# A minibinder on the surface of a response regulator receiver domain

The surface this binder covers is mostly the exposed face of a helix, where hydrophobic side chains lie beside acidic ones, together with a neighbouring loop. It belongs to a response regulator receiver domain-containing protein from Alphaproteobacteria.

Target sequence: MGGNGITVLVVEDEALVRMDIALFLEDEGFQVLEASNADDAISLLDAHPEVRLMFTDIDMPGSMDGLKLAAAVRDRWPPVKIIVTSGHRHMSDDTLPFVGRFFSKPYDPSRVIHAIREMI

Starting binder, 82 residues: DEERVRRIARAFDRDDLVELLKQAAVVAADAKAGRYSGDPEKNRGRYRRYLRLFRLLLEALQRVAGPDDPDARRYARIGRRL

The predicted pose of the binder on its target:
Amino acid sequence: MGGNGITVLVVEDEALVRMDIALFLEDEGFQVLEASNADDAISLLDAHPEVRLMFTDIDMPGSMDGLKLAAAVRDRWPPVKIIVTSGHRHMSDDTLPFVGRFFSKPYDPSRVIHAIREMI
Amino acid sequence: DEERVRRIARAFDRDDLVELLKQAAVVAADAKAGRYSGDPEKNRGRYRRYLRLFRLLLEALQRVAGPDDPDARRYARIGRRL
């Protein structure tokens, strides 16, 4: 039981993908908030100061993609840890424009959990 | 998980749930057949997760549309074969 009720925000526009990772996190003891876009993610962060980590897809369409979201979160909520995923980019933790972790899709949820536990 | 089924039933209407059930079934079947990854362990993990999602979605559809709904009955039959 690794989560201890710690709150994680999942940002992913594809409903089935979002539910998959959210269910896995809840089974591991995390409290999970879900957003389908960056605007909703920011609203949830404003409303929920208990959020400790954001897991976000950076390939989201719209006015604010996941990298812009991650930068805004770094600036406005510095204690929040950041993990990003992408299906179209190959990045590494060292090449991110912020301190965080990167996972290429498709990712193994158990590897994501391991990273979350190391970061919080 | 009763709470997760309730959240799904609130978030999605009947037609959404039917579409998500179809998608989850395809993902689970592909993983079972080894079409997701060259690594058998990754296929087994994905199969188990999407089968569980399928079952939660089916239960949510049964709540939203009722136990006699034709799509609920159809996907219950499909689920027994996954």
């Amino acid at each position: 039981m690794g989560g201890n009720g710690i709150t994680v925000l999942v940002v992913e526009d594809e409903a089935l993908v979002r539910m998959d990772i959210a269910l896995f996190l809840e089974d591991e003891g995390f409290q999970v908030l879900e957003a389908s876009n960056a605007d909703d993610a920011i609203s949830l962060l404003d409303a929920h100061p208990e959020v400790r980590l954001m897991f976000t897809d950076i390939d989201m369409p719209g006015s604010m993609d996941g990298l812009k979201l991650a930068a805004a979160v770094r600036d406005r909520w510095p204690p929040v840890k950041i993990i990003v995923t992408s299906g179209h980019r190959h990045m590494s933790d060292d090449t991110l424009p912020f301190v965080g972790r990167f996972f290429s899709k498709p990712y193994d949820p158990s590897r994501v959990i391991h990273a979350i536990r190391e970061m919080i | 998980d009763e709470e997760r089924v309730r959240r799904i039933a609130r978030a999605f209407d009947r037609d959404d749930l039917v579409e998500l059930l179809k998608q989850a079934a395809v993902v689970a079947a592909d993983a079972k057949a080894g079409r997701y990854s060259g690594d058998p362990e990754k296929n087994r993990g994905r199969y188990r997760r999407y089968l569980r999602l399928f079952r939660l979605l089916l239960e949510a559809l049964q709540r939203v549309a009722g136990p006699d709904d034709p799509d609920a009955r159809r996907y219950a039959r499909i689920g027994r074969r996954l």

All structures and binding effects here come from computation, not measurement. Each variant makes one substitution in the reference, the best design so far, and is compared with it.

## Binder helices 2 and 3 along the target helix

What does A24T do in binder helix 2? The modelled interaction gets weaker. Alanine rests against target L16, whereas threonine only grazes it. A branched, polar side chain may fit less comfortably beside this leucine than a simple methyl group does. The starting design remains the reference.

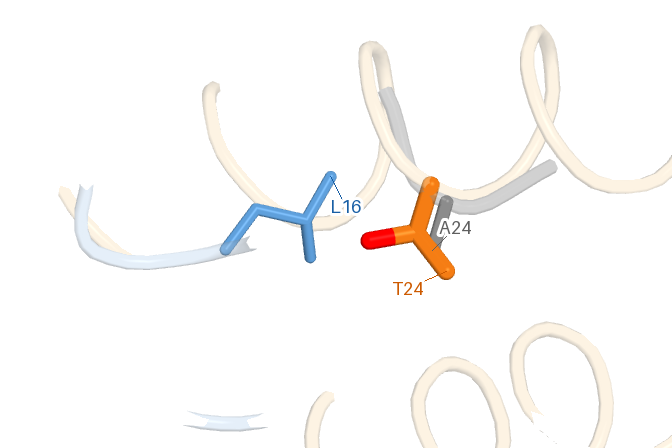
A24T beside target L16, with the old side chain in gray, the new one in orange and the target in blue. Only one of the repeated predictions is pictured each time, with dashes for its possible hydrogen bonds; the text counts only contacts that most of the models share.

How does R49W, in helix 3, fare? It is predicted to be very harmful. Arginine forms a salt bridge with target D20 and lies against target F24 and P109. Tryptophan offers plenty of surface but no positive charge. The model cannot place this variant with confidence, so lost charge pairing and excess bulk are only possible explanations.

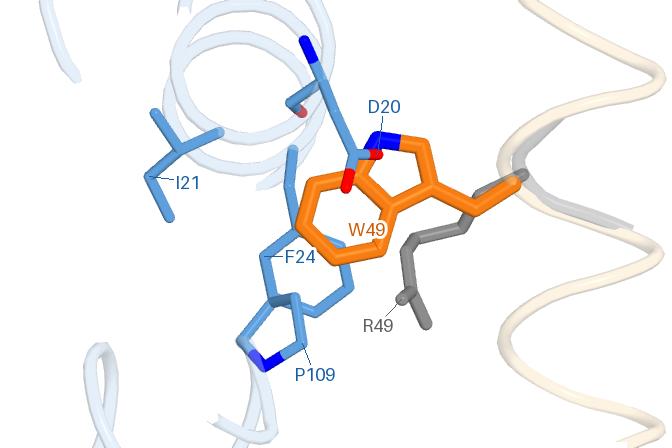
R49W laid onto the reference pose, with target D20, I21, F24 and P109.

What follows from L57I, further along helix 3? By the model, this variant is more likely to bind. Leucine and isoleucine both make only glancing contact with target L16 and M19, so the contacts do not explain the gain. L57I is carried forward in the new reference.

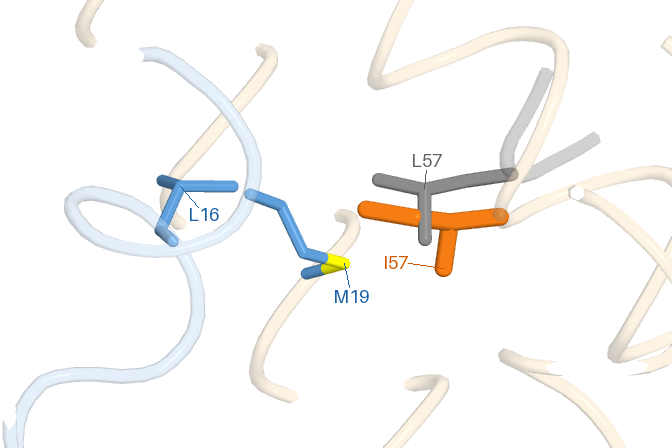
L57I near target L16 and M19.

What happens with R49Y? The modelled interaction becomes much weaker. Tyrosine can donate a hydrogen bond, but it cannot reproduce arginine's salt bridge to target D20, and its rigid ring may not follow the same path past target F24 and P109. No reliable pose is available to check this, and R49 stays.

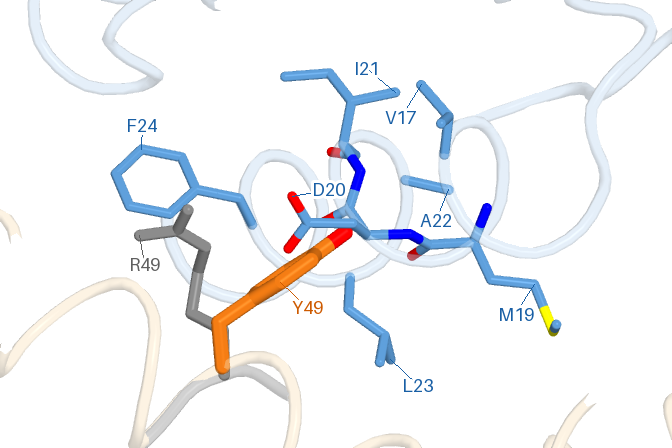
R49Y superimposed on the reference pose, with target residues including D20, L23 and F24.

And R49V, a smaller side chain at the same position? This too is predicted to be very harmful, and the binder's placement is again uncertain. Valine is uncharged and probably too short to span target D20, F24 and P109. Since small and large replacements both do badly, bulk alone is an unlikely cause; arginine's combination of charge and reach seems to matter.

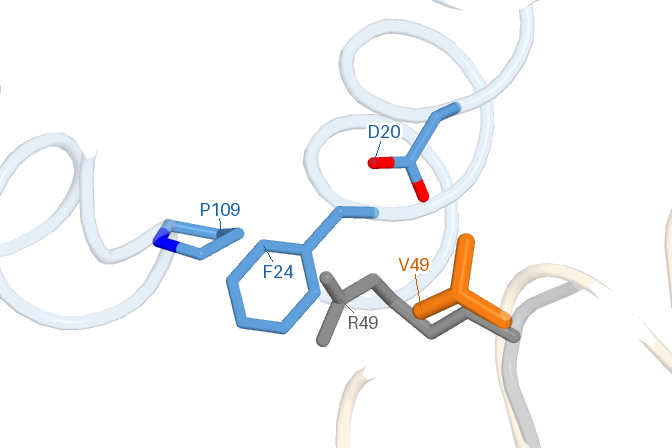
R49V laid onto the reference pose, with target D20, F24 and P109.

What does the charge reversal E59R do in helix 3? The modelled interaction gets stronger. Neither side chain keeps a steady contact with the target, although binder I57 now settles against target M19. The effect may be indirect, through a small adjustment of the helix or a net charge better suited to an acidic target. E59R joins L57I in the reference.

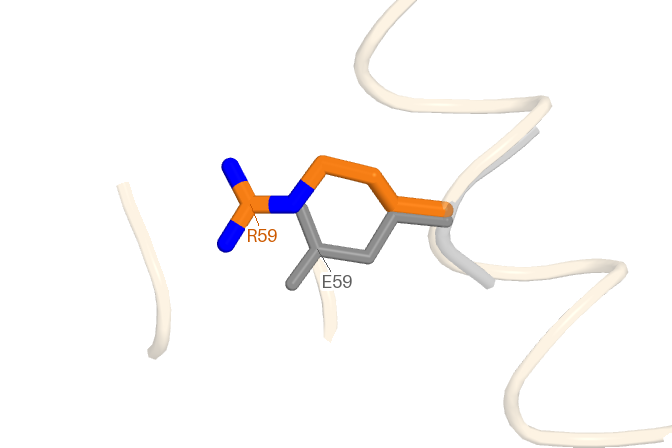
E59R, with no target residue close enough to be drawn.

## Around target M19, L23 and their acidic neighbours

How does the design respond to L53A in helix 3? It is far less likely to bind, by the model. Leucine sits against target M19, D20 and L23, in the middle of the site, while alanine only brushes M19 and L23.

Contacts shift elsewhere too. Binder R4 loses target L23 and D27, binder R7 loses target E26, and both arginines pair with target E34, while binder L20 meets target L16. Removing the central side chain appears to let the binder sit differently, and the new contacts do not compensate. L53 is retained.

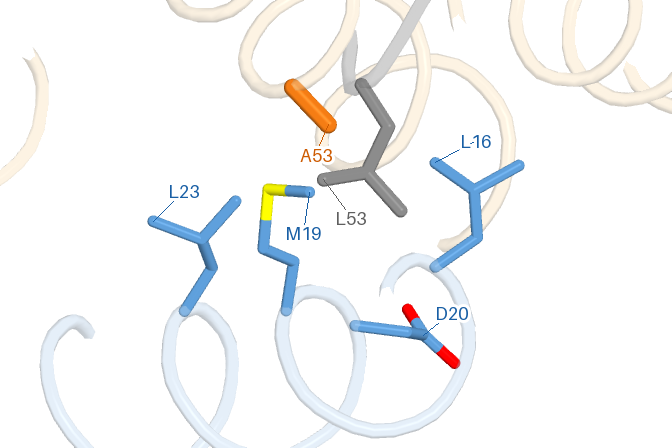
L53A among target L16, M19, D20 and L23.

What is the effect of R4E in helix 1? The prediction is that it does great harm. In the reference, R4 leans on target L23 and forms salt bridges with target E26 and D27. Glutamate would bring a negative charge to those acids, making repulsion a plausible cause, though the variant has no dependable pose. The reference is unchanged.

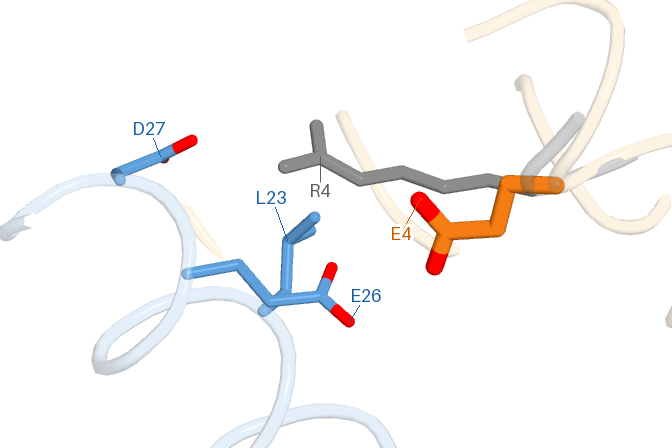
R4E superimposed on the reference pose, with target L23, E26 and D27.

What about R52F, back in helix 3? The modelled interaction weakens sharply. Phenylalanine keeps arginine's contact with target L23 but gives up the salt bridge to target D27. Binder F12 and I57 also lose their packing against target M19, while binder K42 gains contact with target D108. Covering L23 is apparently only part of this position's job, and R52 stays.

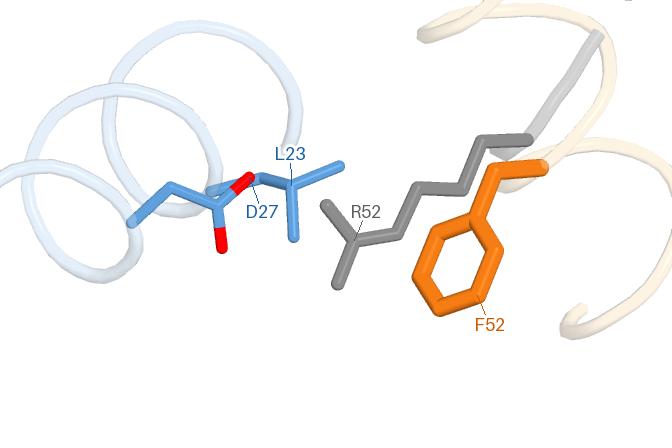
R52F beside target L23 and D27.

How does I57W compare with the reference? By the model, it is much less likely to bind. Isoleucine rests on target M19, and with tryptophan the model finds no convincing arrangement of the complex. A position that accommodates leucine or isoleucine may lack room for the large indole ring. I57 is kept.

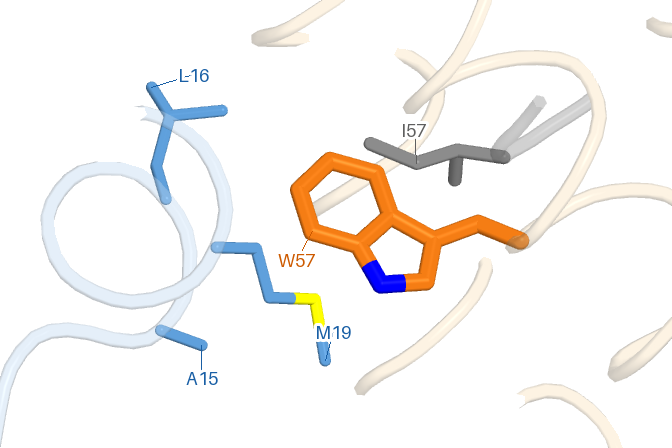
I57W with target A15, L16 and M19.

What does L53V do? It is predicted to be very harmful. Valine still meets target M19 but no longer packs against D20 or L23. Binder R49 gains packing on target D20, yet the salt bridges from binder R4 to target D27 and binder R7 to target E26 disappear, as does the contact of binder Y36 with target P106. Together with L53A, this suggests that hydrophobic character is not enough without leucine's length, and L53 remains.

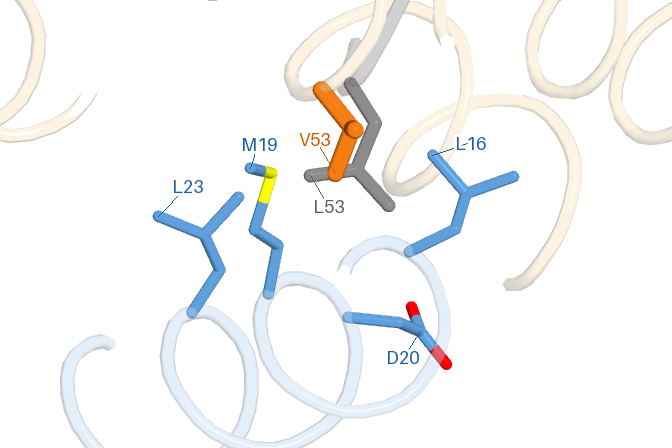
L53V among target L16, M19, D20 and L23.

Where does R52M leave the design? Its modelled interaction is much weaker. Methionine is long and flexible like arginine and preserves the contact with target L23, but it cannot form the salt bridge to target D27. No other contacts change, so this variant points more directly than R52F to the value of the charge. The reference keeps R52.

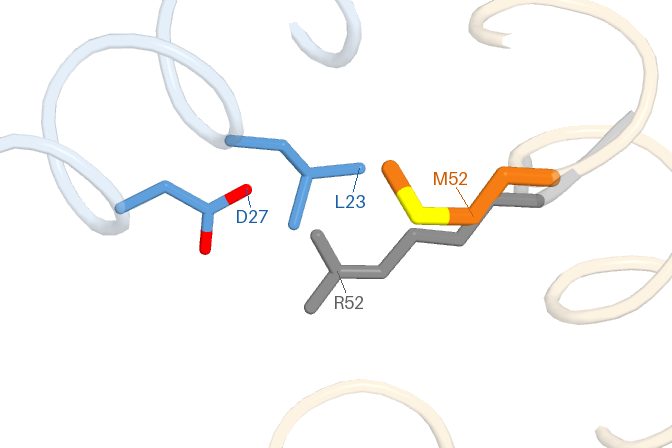
R52M beside target L23 and D27.

## The edges of the interface

What comes of Q23M in helix 2? The variant is far less likely to bind, according to the model. Glutamine and methionine each just skim target L16, and the contacts offer no explanation for so large an effect. Binder Q23 stays.

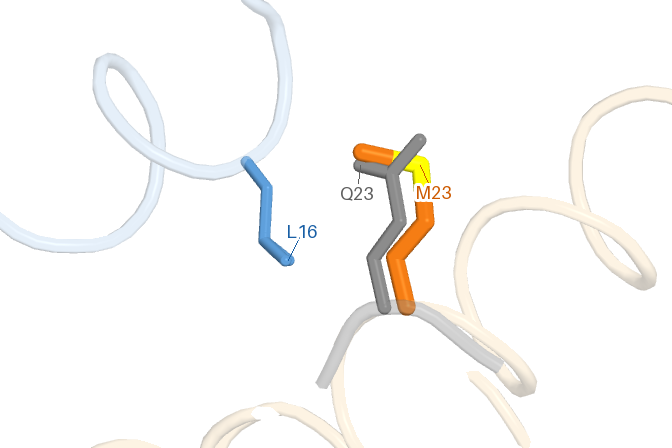
Q23M near target L16.

How does an aromatic ring in helix 1, R4Y, fare? It is predicted to be harmful. Tyrosine loses the salt bridges to target E26 and D27, but keeps contact with target L23, reaches target M19 and hydrogen-bonds to target E34. Elsewhere, binder L20 and R49 gain packing against target L16 and D20 respectively, while binder I57 loses its packing on M19. The new contacts may partly offset the missing charge, but R4 is retained.

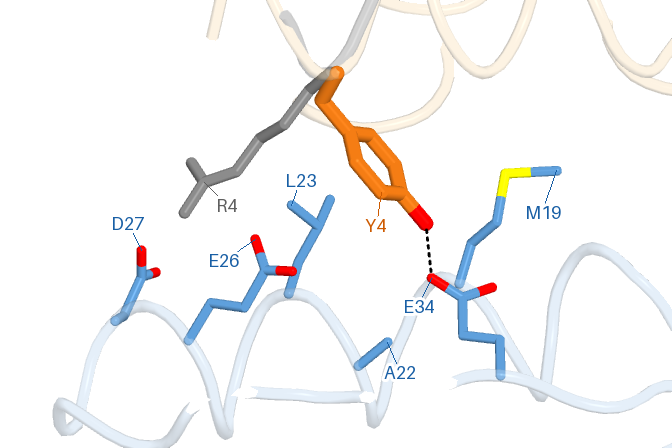
R4Y with target M19, A22, L23, E26, D27 and E34.

And R4M at the same position? The modelled interaction gets much weaker, so the reference stands. Methionine holds on to target L23, but has neither arginine's salt bridges nor tyrosine's additional contacts. All the substitutions tried here are consistent with a preference for positive charge beside target E26 and D27.

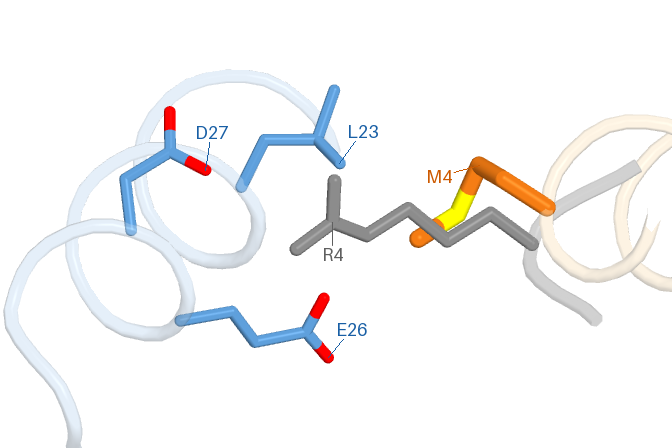
R4M beside target L23, E26 and D27.

What does K42F do, near the start of helix 3? It is predicted to be very helpful. Lysine hardly reaches target D108, whereas phenylalanine lies against P106, Y107 and D108 in the target's loop. Binder L20 also gains contact with target L16, while binder Y36 lets go of target P106. Aromatic rings often pack well on proline and backbone, and this broad contact probably offers more than a flexible lysine near an acid. K42F is carried forward.

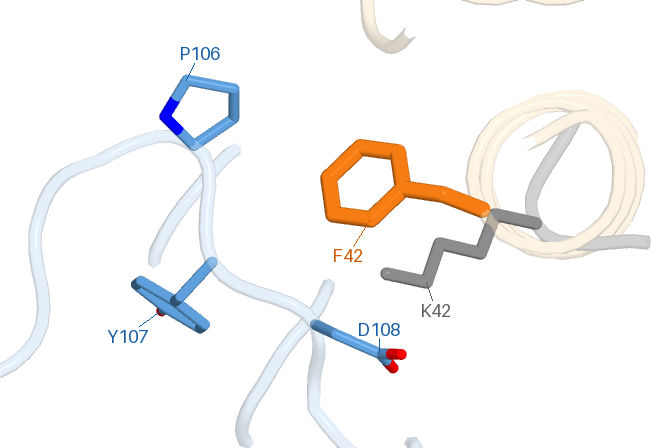
K42F with target P106, Y107 and D108.

## The interface as a whole

The best design combines L57I, E59R and K42F. By the model, it is far more likely to bind than the starting design, and its interface is predicted with confidence.

Final binder sequence: DEERVRRIARAFDRDDLVELLKQAAVVAADAKAGRYSGDPEFNRGRYRRYLRLFRLILRALQRVAGPDDPDARRYARIGRRL

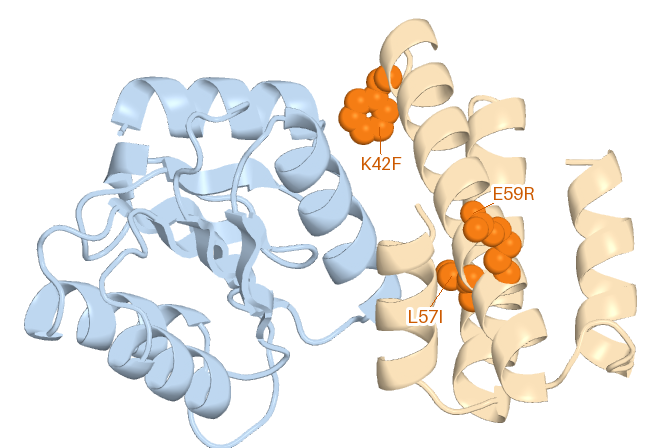
The final complex, with the target in pale blue, the binder in pale orange and side chains that differ from the start as orange spheres.

The predictions favor a close hydrophobic fit along the target helix. Binder L53 occupies the centre, against target M19, D20 and L23, and seems to need leucine's reach. Binder I8, F12, L20, A24, Y50 and I57 cover the patch formed by target A15, L16 and M19, with Y50 also hydrogen-bonding to target D20. Among the side chains compared, alanine is preferred at binder position 24 and isoleucine at 57.

Around that centre, the predictions favor arginines facing the target's acids: binder R49 with D20, R52 with D27, and R4 with E26 and D27. Binder R7 also pairs with target E26, though no variant tests it. Phenylalanine at binder position 42 extends the interface over the target's loop, and arginine is preferred to glutamate at 59 despite making no steady contact.

The changes to avoid, by the model, are removing the positive charge at binder positions 4, 49 or 52, shortening L53, and placing tryptophan at 57, threonine at 24 or methionine at 23.